# Side-chain substitutions in a minibinder against a Salinisphaera poly polymerase protein

The surface covered by the binder lies mainly on two helices of the target, a poly polymerase protein from Salinisphaera, represented here by what may be a single domain. Aliphatic and aromatic side chains form a hydrophobic patch there, bordered by arginines, a glutamate and a glutamine. The 87-residue minibinder meets it with its first and third helices.

Target sequence: MSAPSLLIKDHMREVMVTFRPDTDVLRAVHLLLENGVSGAPVTDRLGNIVGFLSEKDVMGIALEAGYYADTAGTIDRLMSKKIVTVDAEDSIVQAARIFRDSSMKTLPVMLNGRLAGMLTRRDVLRAFERQR

Starting binder sequence: MSMLEKMADWVVGELKDKAKEAKQLQKEHKGNPKVVKKFKKLEKIFIKLRKELLKILANGITLKQFRKFMKKVMKQLDKLQKVIDDN

Predicted starting complex, target first:
């Protein structure tokens, strides 16, 4: 009975932003800021997740080599290709463990191989607060 | 380790990370002493909350204790976010 309250799908958020690998870097920065998200999944034409772009990934534009390559480039070169996801039908405790083992602030949530939502550390904390 | 203990243990780690975040934000706002003071107060609060949760865990945590404690945690997270948003 209490197991559904620990299902990731019961606590996940709607996907607000996705990118393609060929999305312009400055557009991606704008969209992350405009939508108030710290990162977003990158999908291919078929909807497969092929990467993840975070605020951390784009900070290098200003700090490292933002004078020439970054202003003309796409996010494919900046995005993380080591993609960590969780399944919507798994336990929120499993998501908590993944967050512990990583620096990620948000995780893509998958259902039947498709992107179904996003989960944040705050979502996990709120889920823990609401346990009955 | 029980599920409740696993959840609480995870929160112990999150409180440590939030104290670190609050400390880093002090460095990022060095030019504004009022803002630095706010983040320093929050850093101390997260350290205190972490120590409190560790004591609760050591004495056998109940769900009721955990829920009550988590309400305090969520309040302080809201305060941290507000200081971030305002500056």
């Amino acid at each position: 009975m209490s197991a559904p309250s620990l299902l990731i799908k019961d606590h996940m958020r709607e996907v607000m932003v996705t990118f393609r690998p060929d999305t312009d870097v400055l557009r991606a920065v704008h969209l992350l800021l405009e939508n108030g998200v710290s990162g977003a999944p990158v999908t291919d034409r078929l909807g497969n997740i092929v990467g993840f772009l975070s605020e951390k990934d784009v900070m290098g534009i200003a700090l490292e080599a933002g004078y020439y390559a970054d202003t003309a480039g796409t996010i494919d070169r900046l995005m993380s290709k080591k993609i960590v996801t969780v399944d919507a039908e798994d336990s929120i405790v499993q998501a908590a463990r993944i967050f512990r083992d990583s620096s990620m602030k948000t995780l893509p949530v998958m259902l039947n191989g498709r992107l179904a939502g996003m989960l944040t550390r705050r979502d996990v904390l709120r889920a823990f607060e609401r346990q009955r | 380790m029980s599920m409740l203990e696993k959840m609480a243990d995870w929160v112990v780690g999150e409180l440590k990370d939030k104290a670190k975040e609050a400390k880093q934000l002090q460095k990022e706002h060095k030019g504004n002493p009022k803002v630095v003071k706010k983040f320093k107060k929050l850093e101390k609060i997260f350290i205190k909350l972490r120590k409190e949760l560790l004591k609760i865990l050591a004495n056998g945590i109940t769900l009721k204790q955990f829920r009550k404690f988590m309400k305090k945690v969520m309040k302080q997270l809201d305060k941290l976010q507000k200081v971030i948003d305002d500056n």

Each candidate is made from the working design, the best one so far, and is compared with it. All structures and effects described here are computational predictions, with no experimental test behind them.

## Helix 1 at the hydrophobic patch

The first candidate carries W10F. The binder's Trp10 lies against target Ala96, Arg100, Val124, Leu125 and Phe128 and hydrogen-bonds to the Ala96 backbone. The substitution is predicted to boost binding greatly, and this candidate becomes the working design. Phe10 gives up the hydrogen bond and the Arg100 contact, keeps the hydrophobic partners and adds target Phe99, while binder Glu14 now reaches target Leu125. The smaller, wholly nonpolar ring probably fits the patch well enough to outweigh the lost bond.

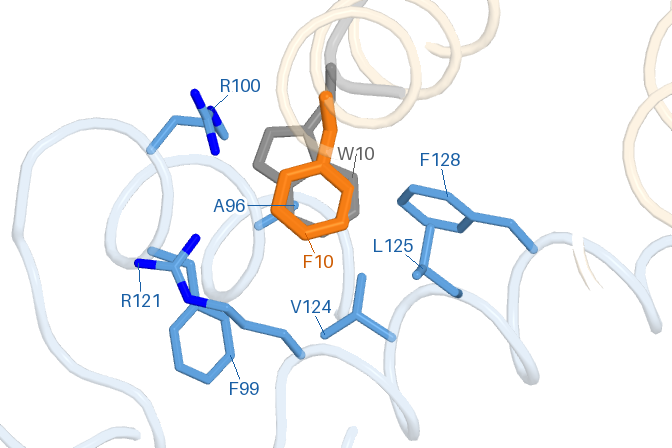
W10F beside target Ala96, Phe99, Val124, Leu125 and Phe128, with the old side chain gray, the new one orange and target residues blue. Here and below, any dashes link polar atoms that lie close in one sampled model; the description keeps to bonds found in a majority of the models.

F10G removes the ring that now sits among target Ala96, Phe99, Val124, Leu125 and Phe128. This is predicted to diminish binding. The binder adopts a different pose, in which Gly10 only grazes target Ile61 and Ala62, suggesting that the ring anchors it at the original site.

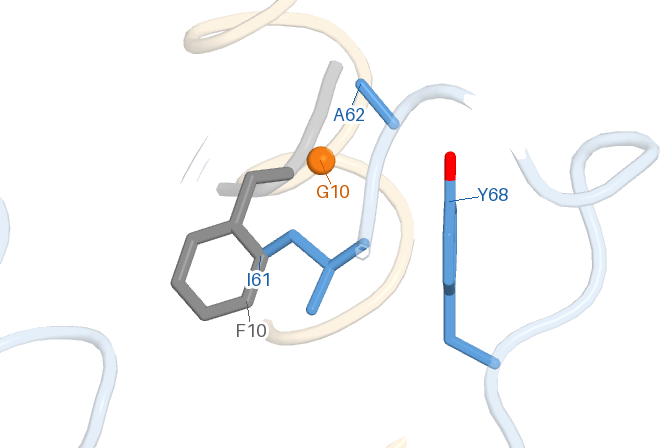
F10G near target Ile61, Ala62 and Tyr68, with the old binder laid onto the new pose.

## Helix 3 and the end of the target chain

R67T and M70F are introduced together. Binder Arg67 contacts target Gln131 and Arg132, with a hydrogen bond to the Gln131 backbone, and binder Met70 rests on target Leu125, Phe128 and Glu129. The pair is predicted to diminish binding sharply, and no reliable pose emerges. Threonine may be too short to make the hydrogen bond and phenylalanine too rigid for the methionine's space, but this candidate cannot separate the two effects.

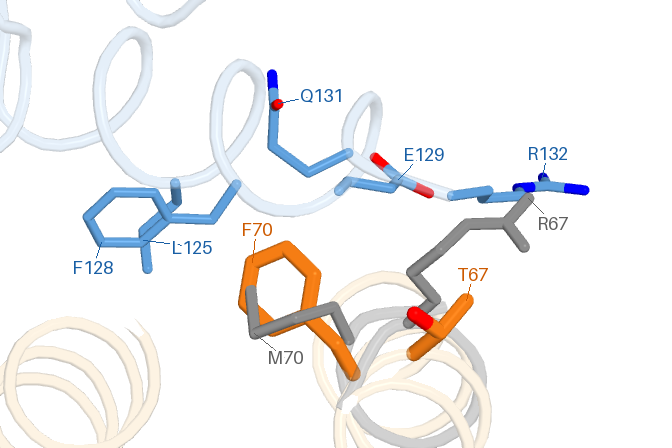
R67T and M70F with target Leu125, Phe128, Glu129, Gln131 and Arg132.

F66M replaces a binder ring that leans on target Phe128. The model predicts that binding is greatly diminished. Met66 hardly reaches Phe128, and binder Met3 loses a contact with target Val93. A flexible chain seems a poor replacement for the flat, nonpolar ring, which may also help hold the binder's helices in register.

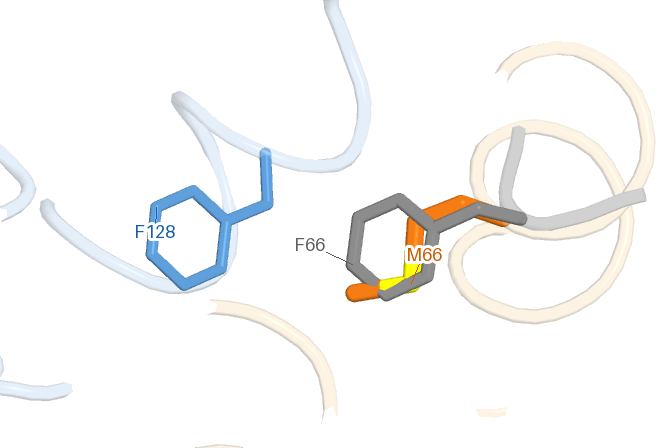
F66M next to target Phe128.

R67W places an indole where the binder's arginine hydrogen-bonds to the target Gln131 backbone and touches Arg132. It is predicted to diminish binding. Trp67 still contacts both residues, but the hydrogen bond is gone. Elsewhere, binder Phe10 gains contact with target Arg121, binder Leu63 leaves target Arg132, and binder Lys71 comes near that arginine's like charge. Packing alone apparently does not make up for the polar contact.

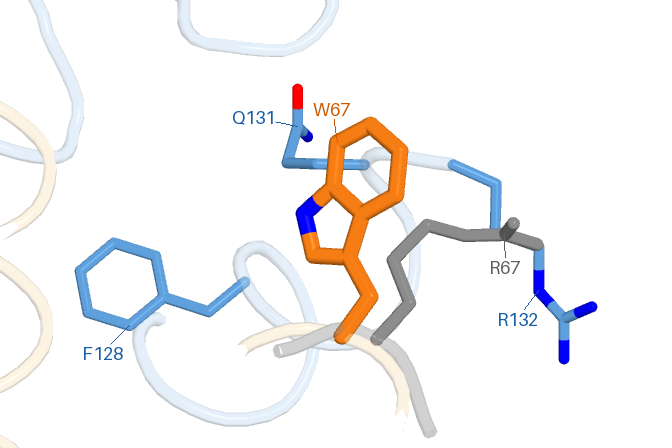
R67W with target Phe128, Gln131 and Arg132.

## Polar and aromatic residues around the patch

Binder Glu14 forms a salt bridge with target Arg121 and touches Leu125. Changing it to histidine, E14H, is predicted to diminish binding severely, leaving the binder's placement uncertain. Histidine is shorter and mostly neutral, so the likely cause is the loss of a negative partner for Arg121.

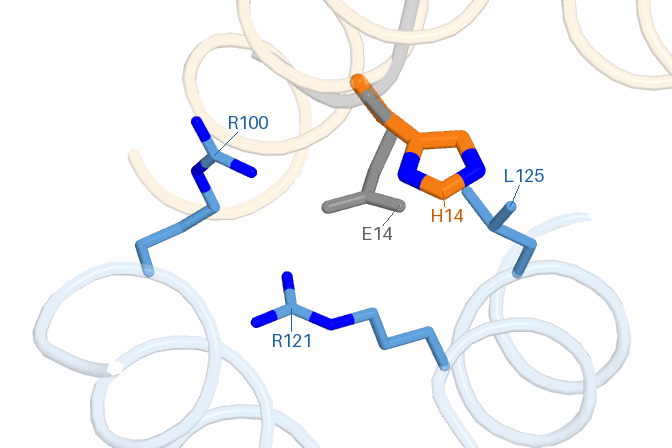
E14H near target Arg100, Arg121 and Leu125, with the variant laid onto the earlier design's pose.

M7Q alters a binder methionine that contacts target Val93, Phe128 and Gln131. Predicted binding is boosted, and the substitution joins W10F in the working design. Gln7 loses Val93 but stays against Phe128 and forms a hydrogen bond with Gln131; binder Leu63 also shifts from target Arg132 to Gln131. Glutamine plausibly suits this border because its methylene groups can cover the ring while its amide meets a polar neighbour.

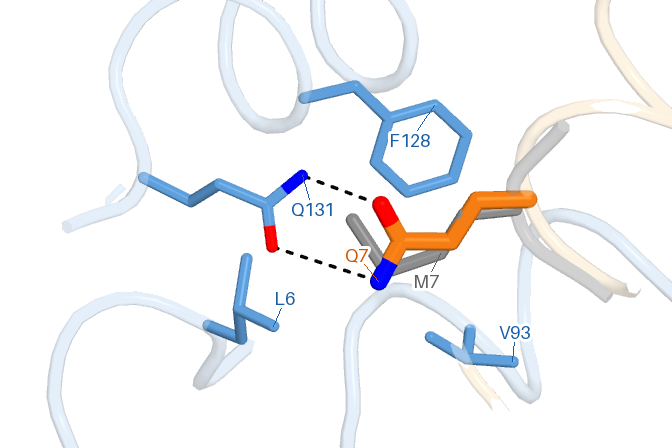
M7Q among target Leu6, Val93, Phe128 and Gln131.

F66Y adds a hydroxyl to the binder ring that contacts target Phe128. The addition is predicted to diminish binding. Tyr66 keeps the contact, but binder Val11 loses its own with Phe128. The hydroxyl gains no hydrogen bond to the target and may disturb the nearby packing. Together with F66M, this suggests that both ring shape and nonpolar character matter here.

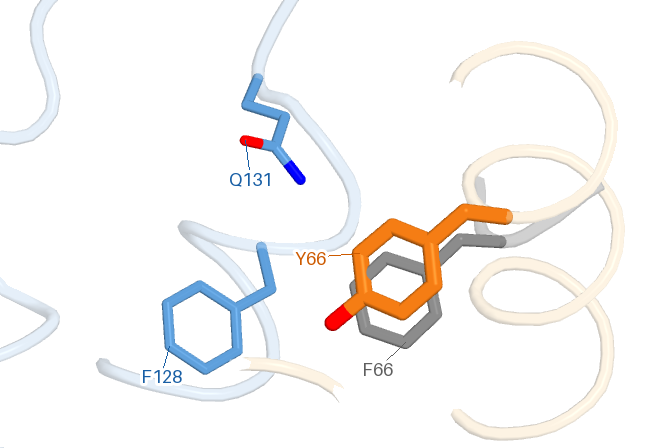
F66Y beside target Phe128 and Gln131.

In the M74E candidate, glutamate replaces a binder methionine that spans target Arg122, Leu125, Arg126 and Glu129. A large drop in binding is predicted, and the model cannot settle on a pose. Although the arginines might seem to invite an acid, methionine probably serves to cover their aliphatic stems and Leu125. A carboxylate would do this poorly and could repel Glu129.

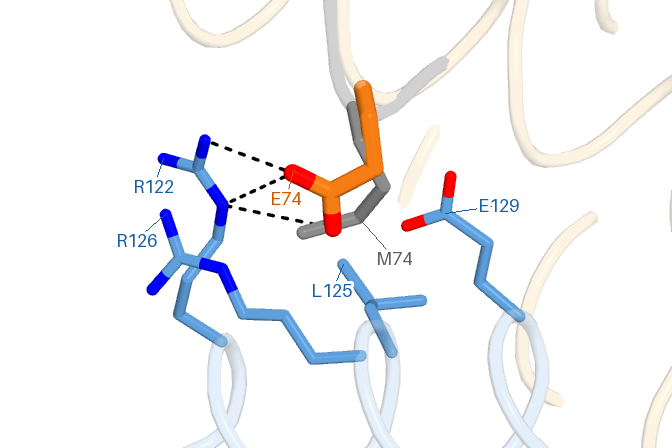
M74E with target Arg122, Leu125, Arg126 and Glu129.

## The centre of the interface and its flanks

F10M and D78W together replace the binder ring in the patch around target Phe99 and the binder aspartate that forms a salt bridge with target Arg122. The combination is predicted to diminish binding greatly, with no dependable model of the complex. Losing either the ring or the charge pair could be responsible, and their shares are unknown.

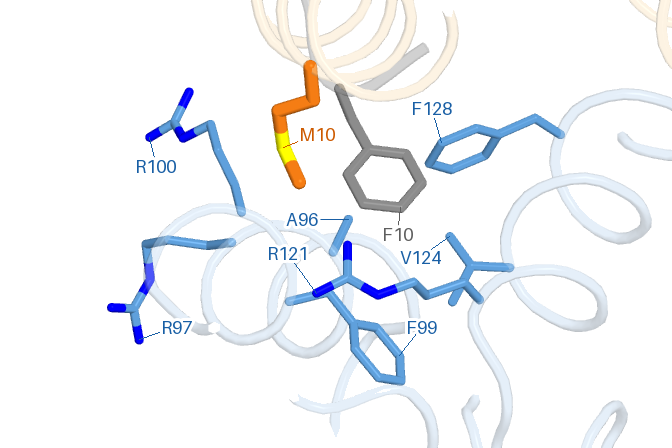
F10M near target Ala96, Phe99, Val124 and Phe128, with the variant laid onto the earlier design's pose.

F10V puts a short, branched side chain in place of the ring that contacts target Ala96, Phe99, Val124, Leu125 and Phe128. Binding is predicted to be much diminished. The pose shifts, and Val10 has no consistent partner on the target. Like glycine, valine presumably cannot fill the patch, although the contacts do not explain why it costs more than glycine does.

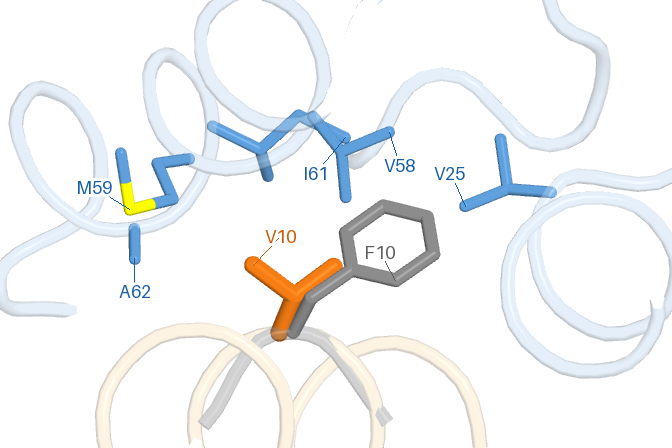
F10V near target Val25, Val58, Met59, Ile61 and Ala62, with the old binder laid onto the new pose.

The neighbouring binder residue, Val11, touches target Phe128, and V11E makes it acidic. This substitution is predicted to diminish binding steeply, and the resulting pose is unreliable. A charge beside the target's ring would probably be partly buried, shedding water without finding a partner.

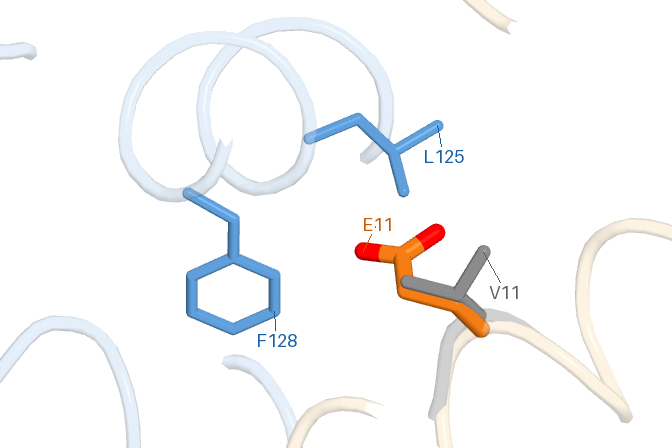
V11E near target Leu125 and Phe128, with the variant laid onto the earlier design's pose.

M70F is next made alone, at a binder position that now contacts target Leu125 and Glu129. It too is predicted to diminish binding greatly, yielding no trustworthy pose. The space seems to suit a slender, flexible chain better than a ring. M70F could therefore account for the earlier result with R67T, though that does not show the threonine to be harmless.

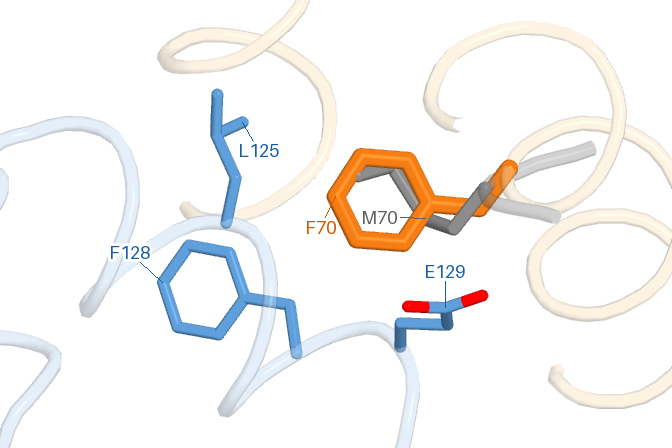
M70F beside target Leu125, Phe128 and Glu129.

R67L replaces a binder arginine that, in the current working design, hydrogen-bonds to the backbone of target Glu129 and Gln131. The model predicts strongly diminished binding and cannot place the binder with confidence. Leucine has no side-chain donor for the backbone carbonyls at the end of the target helix. Tryptophan also lost the backbone bonding, and its milder penalty may reflect the packing it retained.

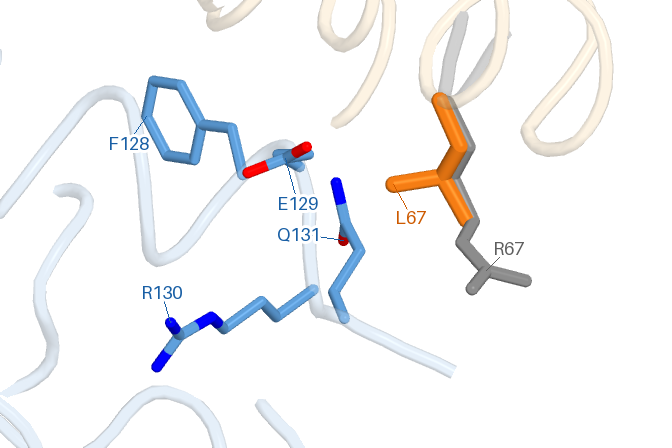
R67L near target Phe128, Glu129, Arg130 and Gln131, with the variant laid onto the earlier design's pose.

## The edges of the interface

L4E changes a binder leucine that only brushes target Gln131. Predicted binding is essentially unchanged, and the working design keeps its leucine. Glu4 makes no lasting contact with the target, so this position probably lies too far out for its chemistry to matter much.

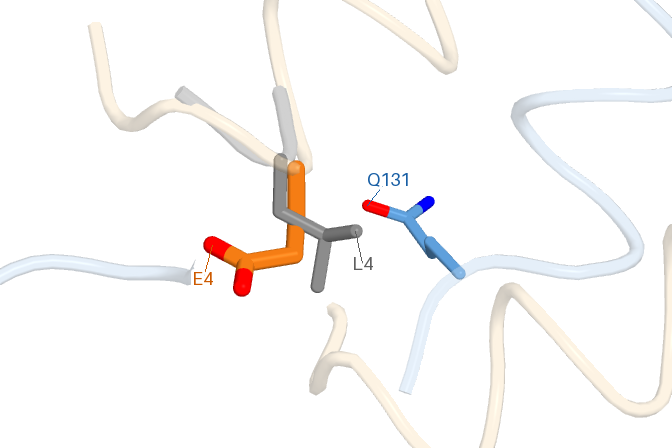
L4E near target Gln131.

K71R and D78V are combined. Binder Lys71 lies against target Glu129, and binder Asp78 pairs with target Arg122. The candidate is predicted to diminish binding greatly, and its pose is unresolved. K71R conserves charge whereas D78V removes a salt bridge, making the latter the likelier cause. Neither is tried alone, however, so that remains an inference.

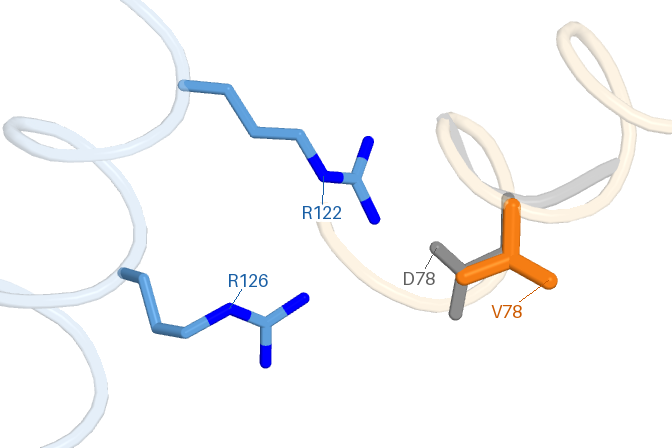
D78V near target Arg122 and Arg126, with the variant laid onto the earlier design's pose.

M3E and K6F both fall near the start of helix 1, where binder Met3 scarcely touches target Val93 and binder Lys6 has no regular target contact. Together they are predicted to boost binding, and both enter the working design. Glu3 rests against Val93, and Phe6 lies across target Val93, Ala96, Arg97 and Arg100. Binder Val11 loses contact with target Phe128, and binder Arg67 sits near the like charge of target Arg132. The new ring plausibly extends the buried surface, while the glutamate may suit the positively charged surroundings, but neither can be credited separately.

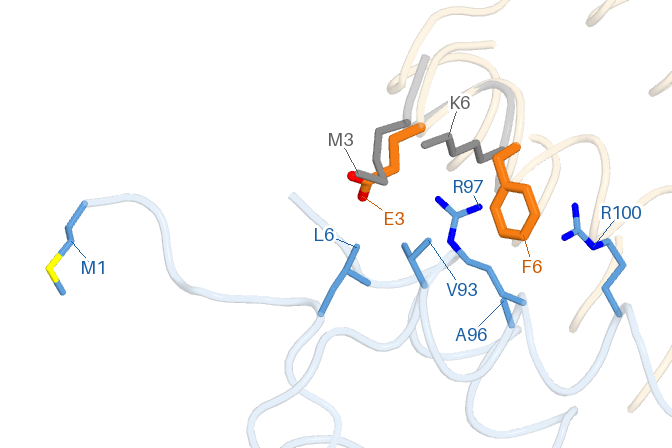
M3E and K6F with target Val93, Ala96, Arg97 and Arg100.

## What the target surface favors

The best design overall carries M3E, K6F, M7Q and W10F. Its interface is modelled with confidence, and it is predicted to bind far better than the starting design.

Final binder sequence: MSELEFQADFVVGELKDKAKEAKQLQKEHKGNPKVVKKFKKLEKIFIKLRKELLKILANGITLKQFRKFMKKVMKQLDKLQKVIDDN

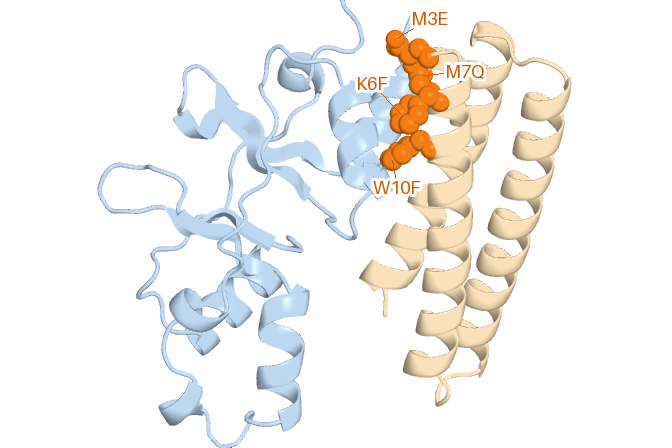
The final complex, with the target pale blue, the binder pale orange and side chains that differ from the start shown as orange spheres.

The predictions favor a well-fitted hydrophobic centre. At binder position 10, phenylalanine suits the patch formed by target Ala96, Phe99, Val124, Leu125 and Phe128 better than tryptophan, valine or glycine. Position 66 prefers phenylalanine against target Phe128, and methionines at 70 and 74 cover target Leu125 and its charged neighbours. Phenylalanine at 6, accompanied by glutamate at 3, extends the interface over the target helix bearing Val93.

Around that centre, they favor polar side chains with specific partners: glutamine at 7 for target Gln131, glutamate at 14 for target Arg121, and arginine at 67 for the target backbone at Gln131. Aspartate at 78 pairs with target Arg122 and Arg126 in the final design and appears worth keeping, although it is only ever replaced alongside another residue.

The changes to avoid, according to these predictions, are shrinking the ring at 10, using methionine or tyrosine at 66, placing a ring at 70 and removing the polar partners at 14 or 67. Despite the target's many arginines, glutamate is also disfavored at 11 and 74, where it would face hydrophobic surface.